# Substitutions in a minibinder against a HEPN domain-containing protein

An arginine on a helix of the target, able both to pair with acids and to lend its long stem to packing, was the most distinctive residue of this site. The target was a HEPN domain-containing protein from Sphingomonadaceae, possibly one domain of it, and its partner was a 72-residue minibinder. All structures and changes in binding described here were predicted by computation rather than observed.

Target sequence: MREQSRNDEDLGVRYLQMALQHGRAARVLLDGNQIEAPFWHCVGHALELSLKALLERQGYDEMDLMHLVNHHLHRAEQYYRARSPDSKLISDEASQLVRELSCYHARLDFRYPCLFPVVSLPEPAGAERVLDVHLTTLADHFGGLTRDRS

Starting binder: SPYLAEMLSGELLDLYFELVASFMGDASPEKIRKLLQKATDFYDEYRKYFDNETSMAFMVLKNKAEKYLAAN

In silico complex, binder last:
Amino acid sequence: MREQSRNDEDLGVRYLQMALQHGRAARVLLDGNQIEAPFWHCVGHALELSLKALLERQGYDEMDLMHLVNHHLHRAEQYYRARSPDSKLISDEASQLVRELSCYHARLDFRYPCLFPVVSLPEPAGAERVLDVHLTTLADHFGGLTRDRS
Amino acid sequence: SPYLAEMLSGELLDLYFELVASFMGDASPEKIRKLLQKATDFYDEYRKYFDNETSMAFMVLKNKAEKYLAAN
């Protein structure tokens, strides 16, 4: 018998739910042809939150997640893979997207005016598609979290 | 340089990760003391390059390691 829900929901589930929210926001911006910094922020932040969810499942507490996932997407993935080397939860495509966005995301380039040109970003519709598949995979893994209706 | 400070902060976080992963793996107190000393030496050597957030991360790590050692 499962215990009744409490006010302190599962932290990993909370991170993934927020990642899904950002994925939806990215989709709305993409559908509106608004491919500017807010779109990329939503993609990068969704990836960050999804990596926090994966690390939480490995046993890290909230304070450790705050410090380990300090906007450095590639380091967060490396930490996850160090303890789950055979995991299939991060696809090759999602890993590539993490690598492509990591330096921009770590510098907060999507949240503040940037003096450097942002020239190595992937194709936006493709990036959103990779993100959506990644988040769907994680939602299924987290015990069948209800996906947003298409 | 800002790149040096960022690189050193990343290396400190890698030490943070290694120590926390060792707690979770029930590593021996001897291993934890060695890793804590390594992280402490690194922090003390490069202290002036760390911002307040990075320094706080180190203090959190140190407190967690000391609690682990006291319990084991």

Initially, that arginine, Arg75, met Gly10 and Asp14 on the binder's first helix. Further along this helix, Tyr16, Phe17, Val20 and Met24 covered a surface including target Tyr60, Leu68 and Tyr79. The third helix reached target Asp61, Met63, Asp64 and His67. Each variant was compared with the template, the best design so far, and every substitution was in the binder.

## p.Leu13Phe

Binder Leu13, in the first helix, only grazed target His67, Leu68, Asn70 and Tyr79. With phenylalanine there, the variant ranked far lower. No reliable pose emerged, so crowding by the rigid ring was only a possible explanation.

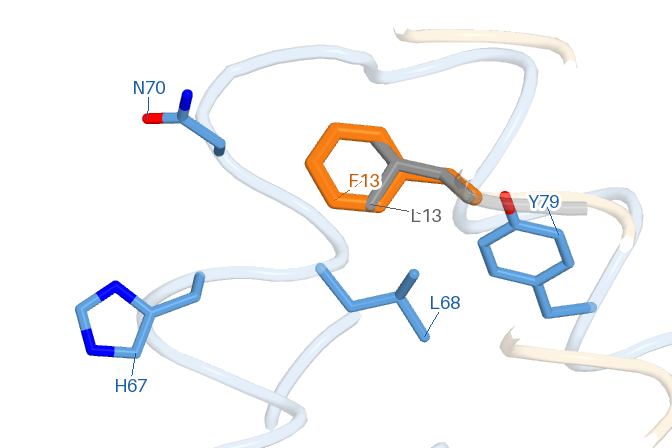
The p.Leu13Phe substitution, with the old side chain gray, the new one orange, and target His67, Leu68, Asn70 and Tyr79 blue. These views use one predicted model apiece and draw its polar contacts as dashes; the text counts only contacts that most of the models share.

## p.Asp14Glu

Glutamate replaced binder Asp14, which formed a salt bridge with target Arg75 and a hydrogen bond to Tyr79. The modelled interaction became much weaker, and the binder could not be placed with confidence. Since the charge was unchanged, the extra methylene may have put the carboxylate out of register with its partners.

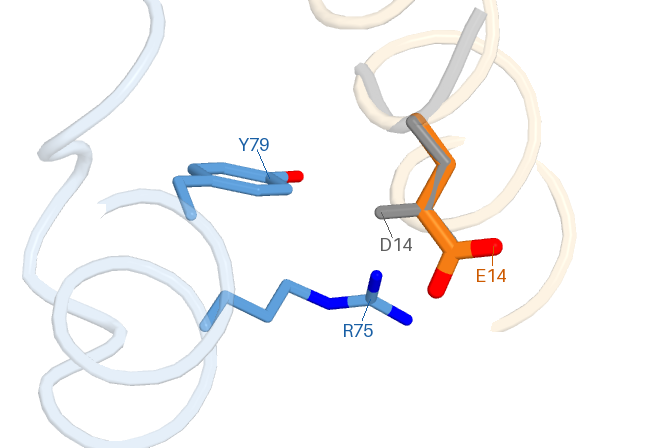
The p.Asp14Glu variant laid onto the template's pose, beside target Arg75 and Tyr79.

## p.Ala21Thr

Late in the first helix, binder Ala21 made glancing contact with target Tyr60 and Arg83. Changing it to threonine produced a variant that ranked far higher and became the template. Thr21 packed against target Tyr60, while binder Leu13 and Asp14 gained backbone hydrogen bonds to target Tyr79. The slightly larger, branched side chain probably filled space that alanine had left open.

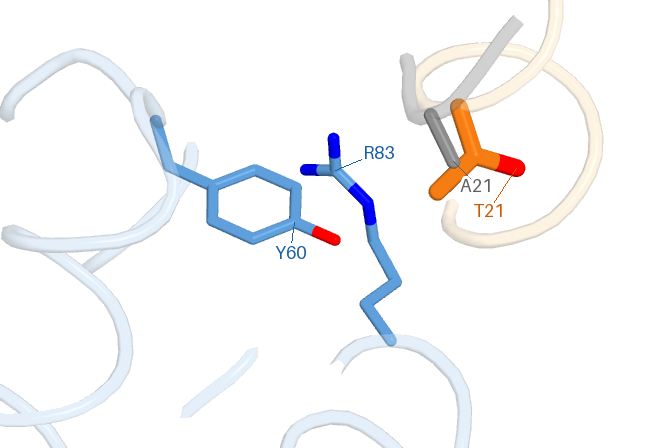
The p.Ala21Thr substitution with target Tyr60 and Arg83.

## p.Leu13Phe with Thr21

Binder Leu13, now making a backbone hydrogen bond to target Tyr79, was again changed to phenylalanine. The variant fell far below the template and yielded no dependable pose. Thr21 apparently did not help the site accommodate the ring.

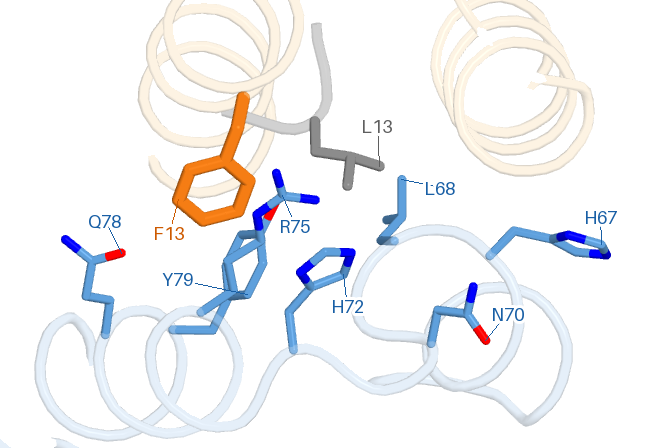
The p.Leu13Phe substitution among target His67, Leu68, Asn70, His72, Arg75, Gln78 and Tyr79.

## p.Gly10Glu/p.Phe23Val

Two first-helix positions changed together. Binder Gly10, lightly touching target Arg75 and Tyr79, became glutamate, and binder Phe23, with no persistent target contact, became valine. The modelled interaction got stronger, and both substitutions were carried forward.

Glu10 formed a salt bridge with target Arg75, whereas Val23 stayed out of contact. Binder Leu13 settled against target Leu68, although the hydrogen bonds from binder Leu13 and Asp14 to target Tyr79 disappeared. The new charge pair was a plausible cause, as was replacing a helix-disfavoring glycine, but neither substitution was tested alone.

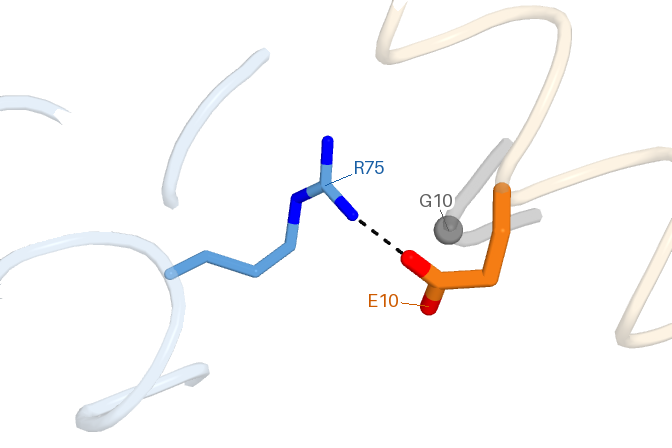
The p.Gly10Glu substitution beside target Arg75.

## p.Tyr16Thr/p.Ala57Pro

Threonine replaced binder Tyr16, which hydrogen-bonded to target Asp64 and lay against both Asp64 and Leu68. Proline replaced binder Ala57, a third-helix residue resting on target His67. This variant ranked far lower, with no trustworthy arrangement of the complex. Threonine lacks tyrosine's reach, and proline disrupts helical hydrogen bonding, so either could have been responsible.

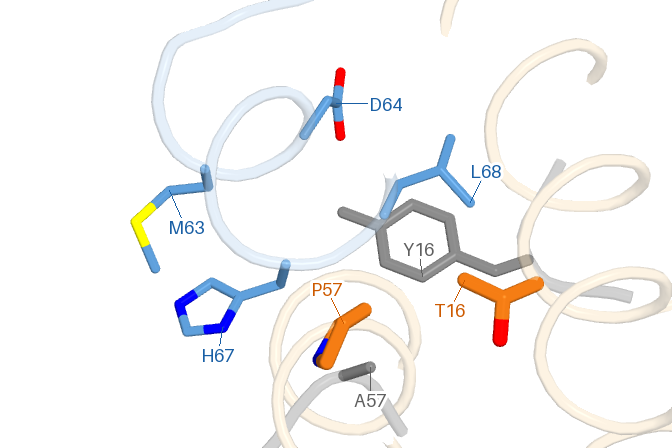
The p.Tyr16Thr/p.Ala57Pro variant laid onto the template's pose, with target Met63, Asp64, His67 and Leu68.

## p.Leu13Phe with Glu10, Thr21 and Val23

In this template, binder Leu13 packed against target Leu68 and Arg75. Substituting phenylalanine made the modelled interaction much weaker.

The pose shifted, and of those partners Phe13 retained only Arg75. Binder Phe17, Val20 and Thr21 gained packing against target Gln78, Tyr79 and Ala82, respectively. However, binder Asp14 lost its salt bridge to target Arg75, and binder Tyr16 let go of target Asp64. Large losses in three backgrounds suggested that the ring fitted this position poorly.

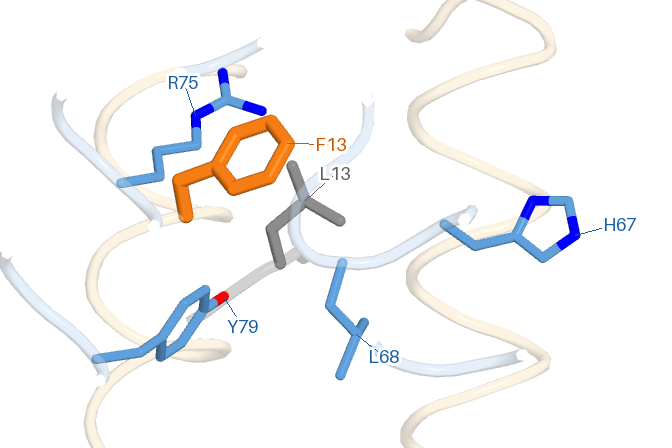
The p.Leu13Phe substitution with target His67, Leu68, Arg75 and Tyr79.

## p.Tyr16Ala

Binder Tyr16, with its hydrogen bond to target Asp64 and its packing against Asp64 and Leu68, was next changed to alanine alone. The ranking dropped sharply.

Ala16 scarcely reached target Leu68. Binder Phe17 and Thr21 picked up contact with target Tyr60, and binder Val20 with target Leu68, but binder Leu13, Met24 and Met56 each lost a packing partner. The tyrosine probably supplied surface that a short side chain could not, which also fitted the earlier result involving threonine.

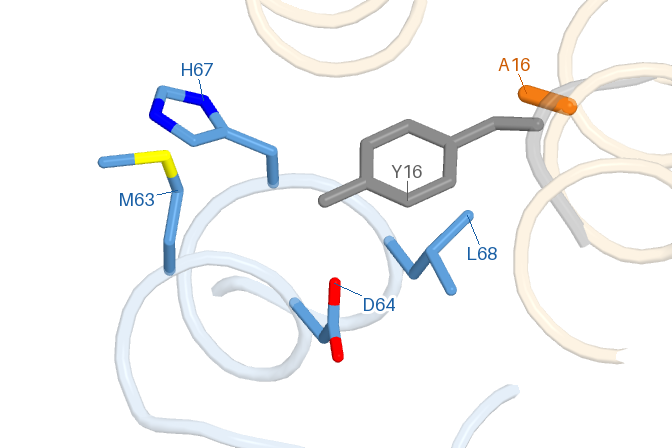
The p.Tyr16Ala substitution with target Met63, Asp64, His67 and Leu68.

## p.Val60His/p.Lys64Arg

On the third helix, binder Val60 sat against target Met63 and His67, and binder Lys64 formed salt bridges with target Asp61 and Asp64. They became histidine and arginine, respectively, and the variant ranked lower.

His60 hydrogen-bonded to both target aspartates and packed against Asp61 and Met63. Binder Arg64 kept the salt bridge to target Asp64 and hydrogen-bonded to the backbone of target Gly59. Meanwhile, binder Leu13 lost its packing and Asp14 its salt bridge. The new polar bonds may not have repaid those losses or the cost of shedding water, though the two substitutions could not be separated.

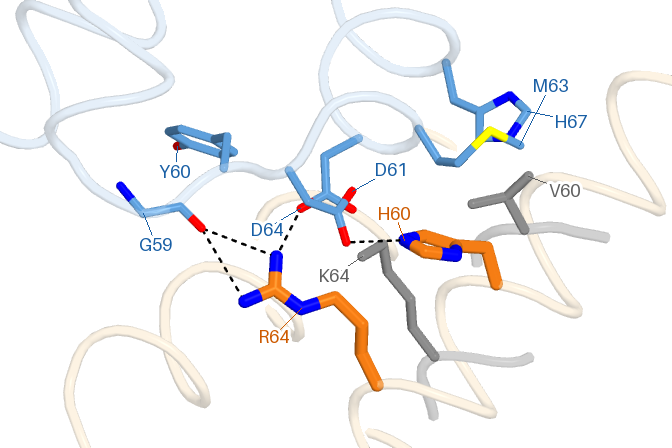
The p.Val60His/p.Lys64Arg substitutions with target Gly59, Tyr60, Asp61, Met63, Asp64 and His67.

## p.Glu10Arg/p.Lys64Leu

Arginine replaced binder Glu10, the salt-bridge partner of target Arg75, and leucine replaced binder Lys64, the partner of target Asp61 and Asp64. A much weaker modelled interaction followed, without a credible pose. Either change might have spoiled the charge matching, since one set a positive charge near another and the other removed the acids' counter-charge.

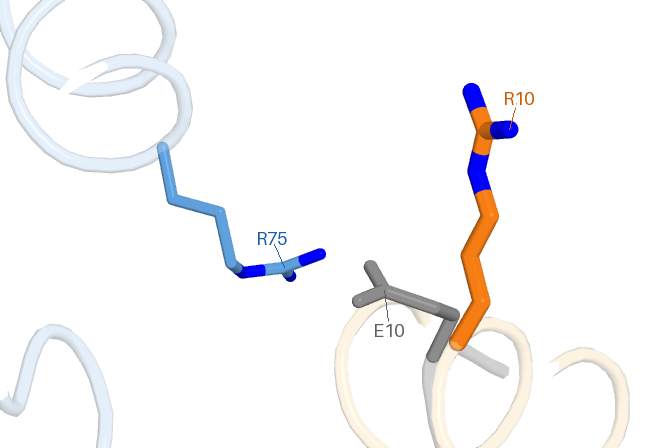
The p.Glu10Arg substitution near target Arg75, with the variant laid onto the template's pose.

## p.Leu61Ala

Binder Leu61, in the third helix, had no lasting contact with the target. The alanine variant ranked higher and took over as the template.

Ala61 merely brushed target Leu68, but the pose shifted. Binder Phe17 gained packing against target Gln78, and binder Val20 against target Leu68 and Tyr79. In exchange, binder Leu13 left target Leu68, binder Asp14 lost its salt bridge, and binder Tyr16 lost its hydrogen bond. The benefit was probably indirect, with reduced bulk letting the helices settle differently on the target.

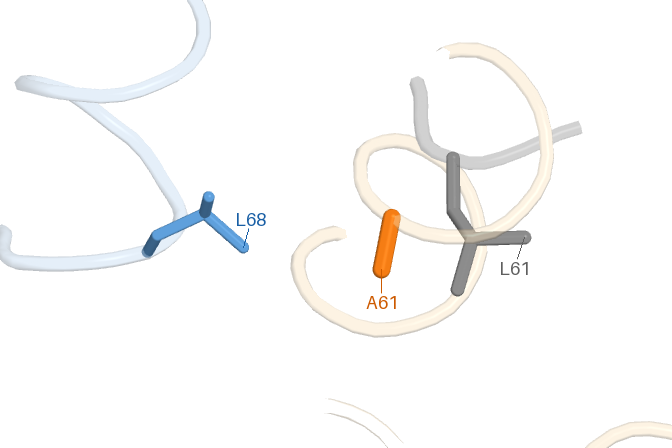
The p.Leu61Ala substitution beside target Leu68.

## p.Ala5Ser

Serine replaced binder Ala5, early in the first helix and without a regular target partner. The ranking was essentially unchanged, and the template was retained. Ser5 also stayed clear of the target, which likely explained the indifference.

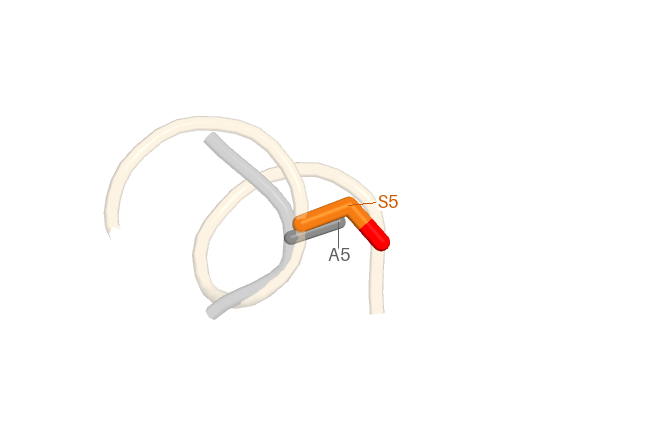
The p.Ala5Ser substitution, with no target residue close enough to draw.

## p.Asp26Gly/p.Gln37Glu

Binder Asp26, in a loop, became glycine, and binder Gln37, in the second helix, became glutamate. Neither had consistently touched the target. The modelled interaction held about level, and the pair was not kept. Neither new residue engaged the target, so the altered charges were presumably too remote to matter.

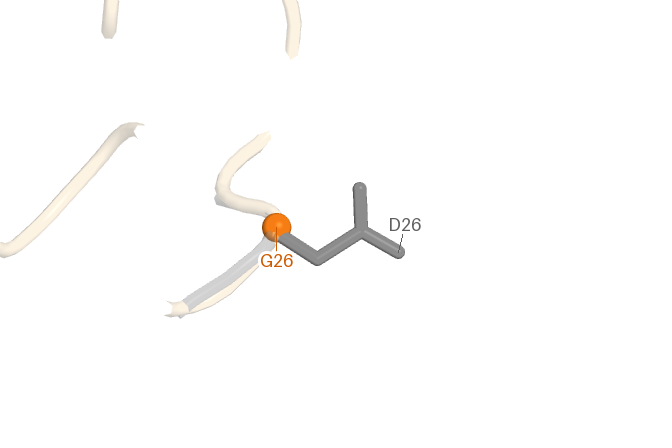
The p.Asp26Gly substitution, with no target residue within drawing range.

## p.Asn52Gln

Binder Asn52, a third-helix residue lacking stable target contacts, was lengthened to glutamine. This variant ranked about even with the template, which stayed in place. Gln52 found no partner either, so the added reach seemed to offer nothing.

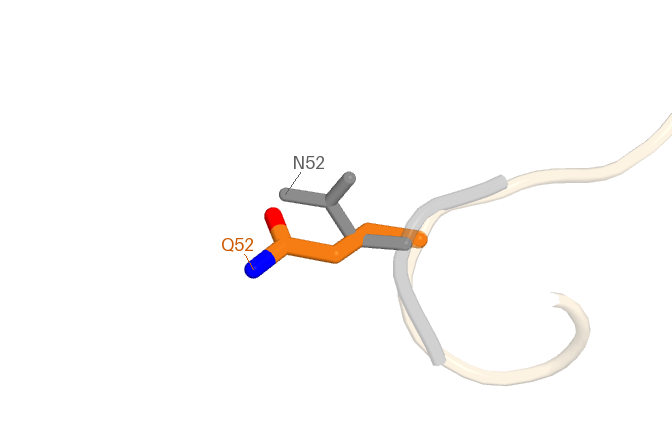
The p.Asn52Gln substitution, with no target residue near enough to show.

## p.Val60Tyr

Binder Val60, by now nestled against target Met63, His67 and Leu68, was changed to tyrosine. The modelled interaction got weaker.

The new tyrosine kept those partners, packed against target Asp64, and hydrogen-bonded to its side chain and backbone. Binder Met56, however, lost contact with target His67. The contacts alone did not clearly explain the decline. As in the histidine-containing variant, a larger polar ring may have disturbed neighboring packing despite adding bonds of its own.

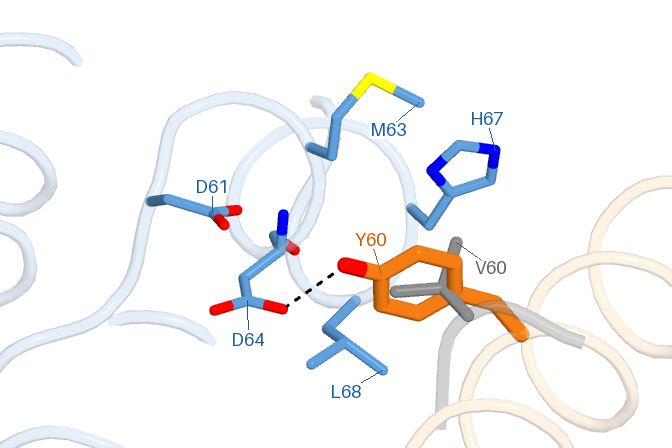
The p.Val60Tyr substitution with target Asp61, Met63, Asp64, His67 and Leu68.

## p.Met24Tyr/p.Ala61Tyr

Tyrosines replaced binder Met24, which lay against Gly59 and Tyr60 in a target loop, and binder Ala61, which skimmed target Leu68. The variant ranked far lower.

Tyr24 packed against target Tyr60, Asp64 and Arg83 and hydrogen-bonded to Asp64, while binder Tyr61 made no sustained contact. Salt bridges returned from binder Glu10 and Asp14 to target Arg75, and from binder Lys64 to target Asp61, but binder Val60 lost target Leu68. Bulk at position 61 may have undone the fit that alanine allowed, although Tyr24 could also have been responsible.

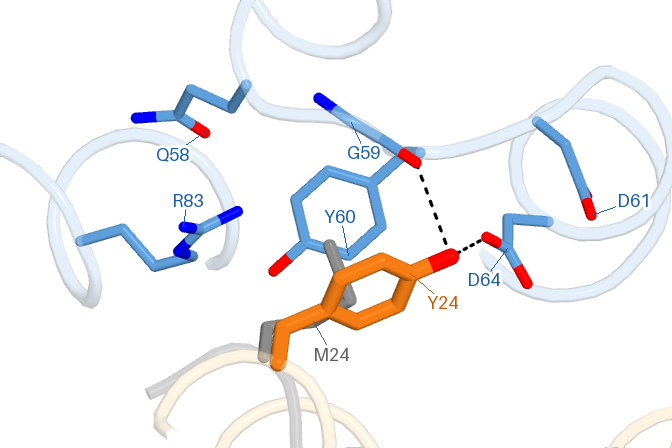
The p.Met24Tyr substitution with target Gln58, Gly59, Tyr60, Asp61, Asp64 and Arg83.

## p.Gly10Glu/p.Ala21Thr/p.Phe23Val/p.Leu61Ala

The best design carried these four substitutions. It ranked far higher than the start, and its interface was predicted with confidence.

Final binder: SPYLAEMLSEELLDLYFELVTSVMGDASPEKIRKLLQKATDFYDEYRKYFDNETSMAFMVAKNKAEKYLAAN

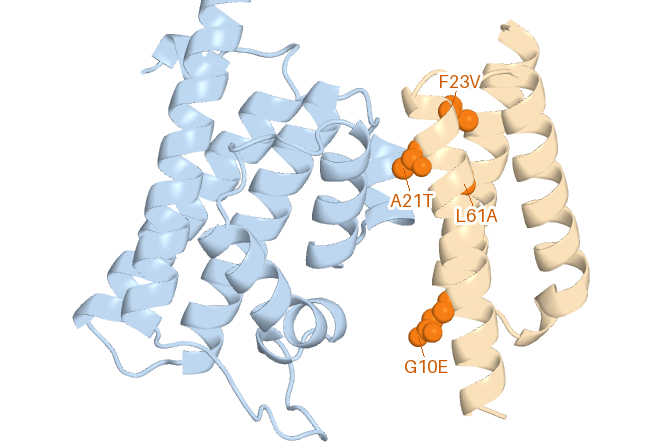
The whole final complex, with the target pale blue, the binder pale orange, and side chains that differ from the start as orange spheres.

## What this target wanted from a binder

The predictions favored a largely nonpolar face on the first helix. Binder Leu13 lay against target Arg75, the ring of binder Tyr16 against target Leu68, and that of binder Phe17 against target Gln78 and Tyr79. The binder's small, branched Val20 and Thr21 together covered target Leu68, Tyr79 and Ala82, while its flexible Met24 reached target Gly59 and Tyr60.

On the third helix, they favored compact residues: binder Val60 against target Met63, His67 and Leu68, with alanine beside it at 61. Binder Met56 also rested on target His67. Polar contacts completed the interface, with binder Glu53 hydrogen-bonding to target Asn70 and His72, and binder Lys64 pairing with target Asp64. The favored design also kept Glu10 and Asp14, although their salt bridges were absent from its pose.

The predictions disfavored phenylalanine at binder position 13, glutamate at 14, alanine at 16 and tyrosine at 60. Paired substitutions gave less certain warnings against proline at 57, tyrosine at 24 or 61, and reversing the charge at 10 or removing it at 64. Overall, well-fitting side chains appeared to count for more than added hydrogen bonds or salt bridges.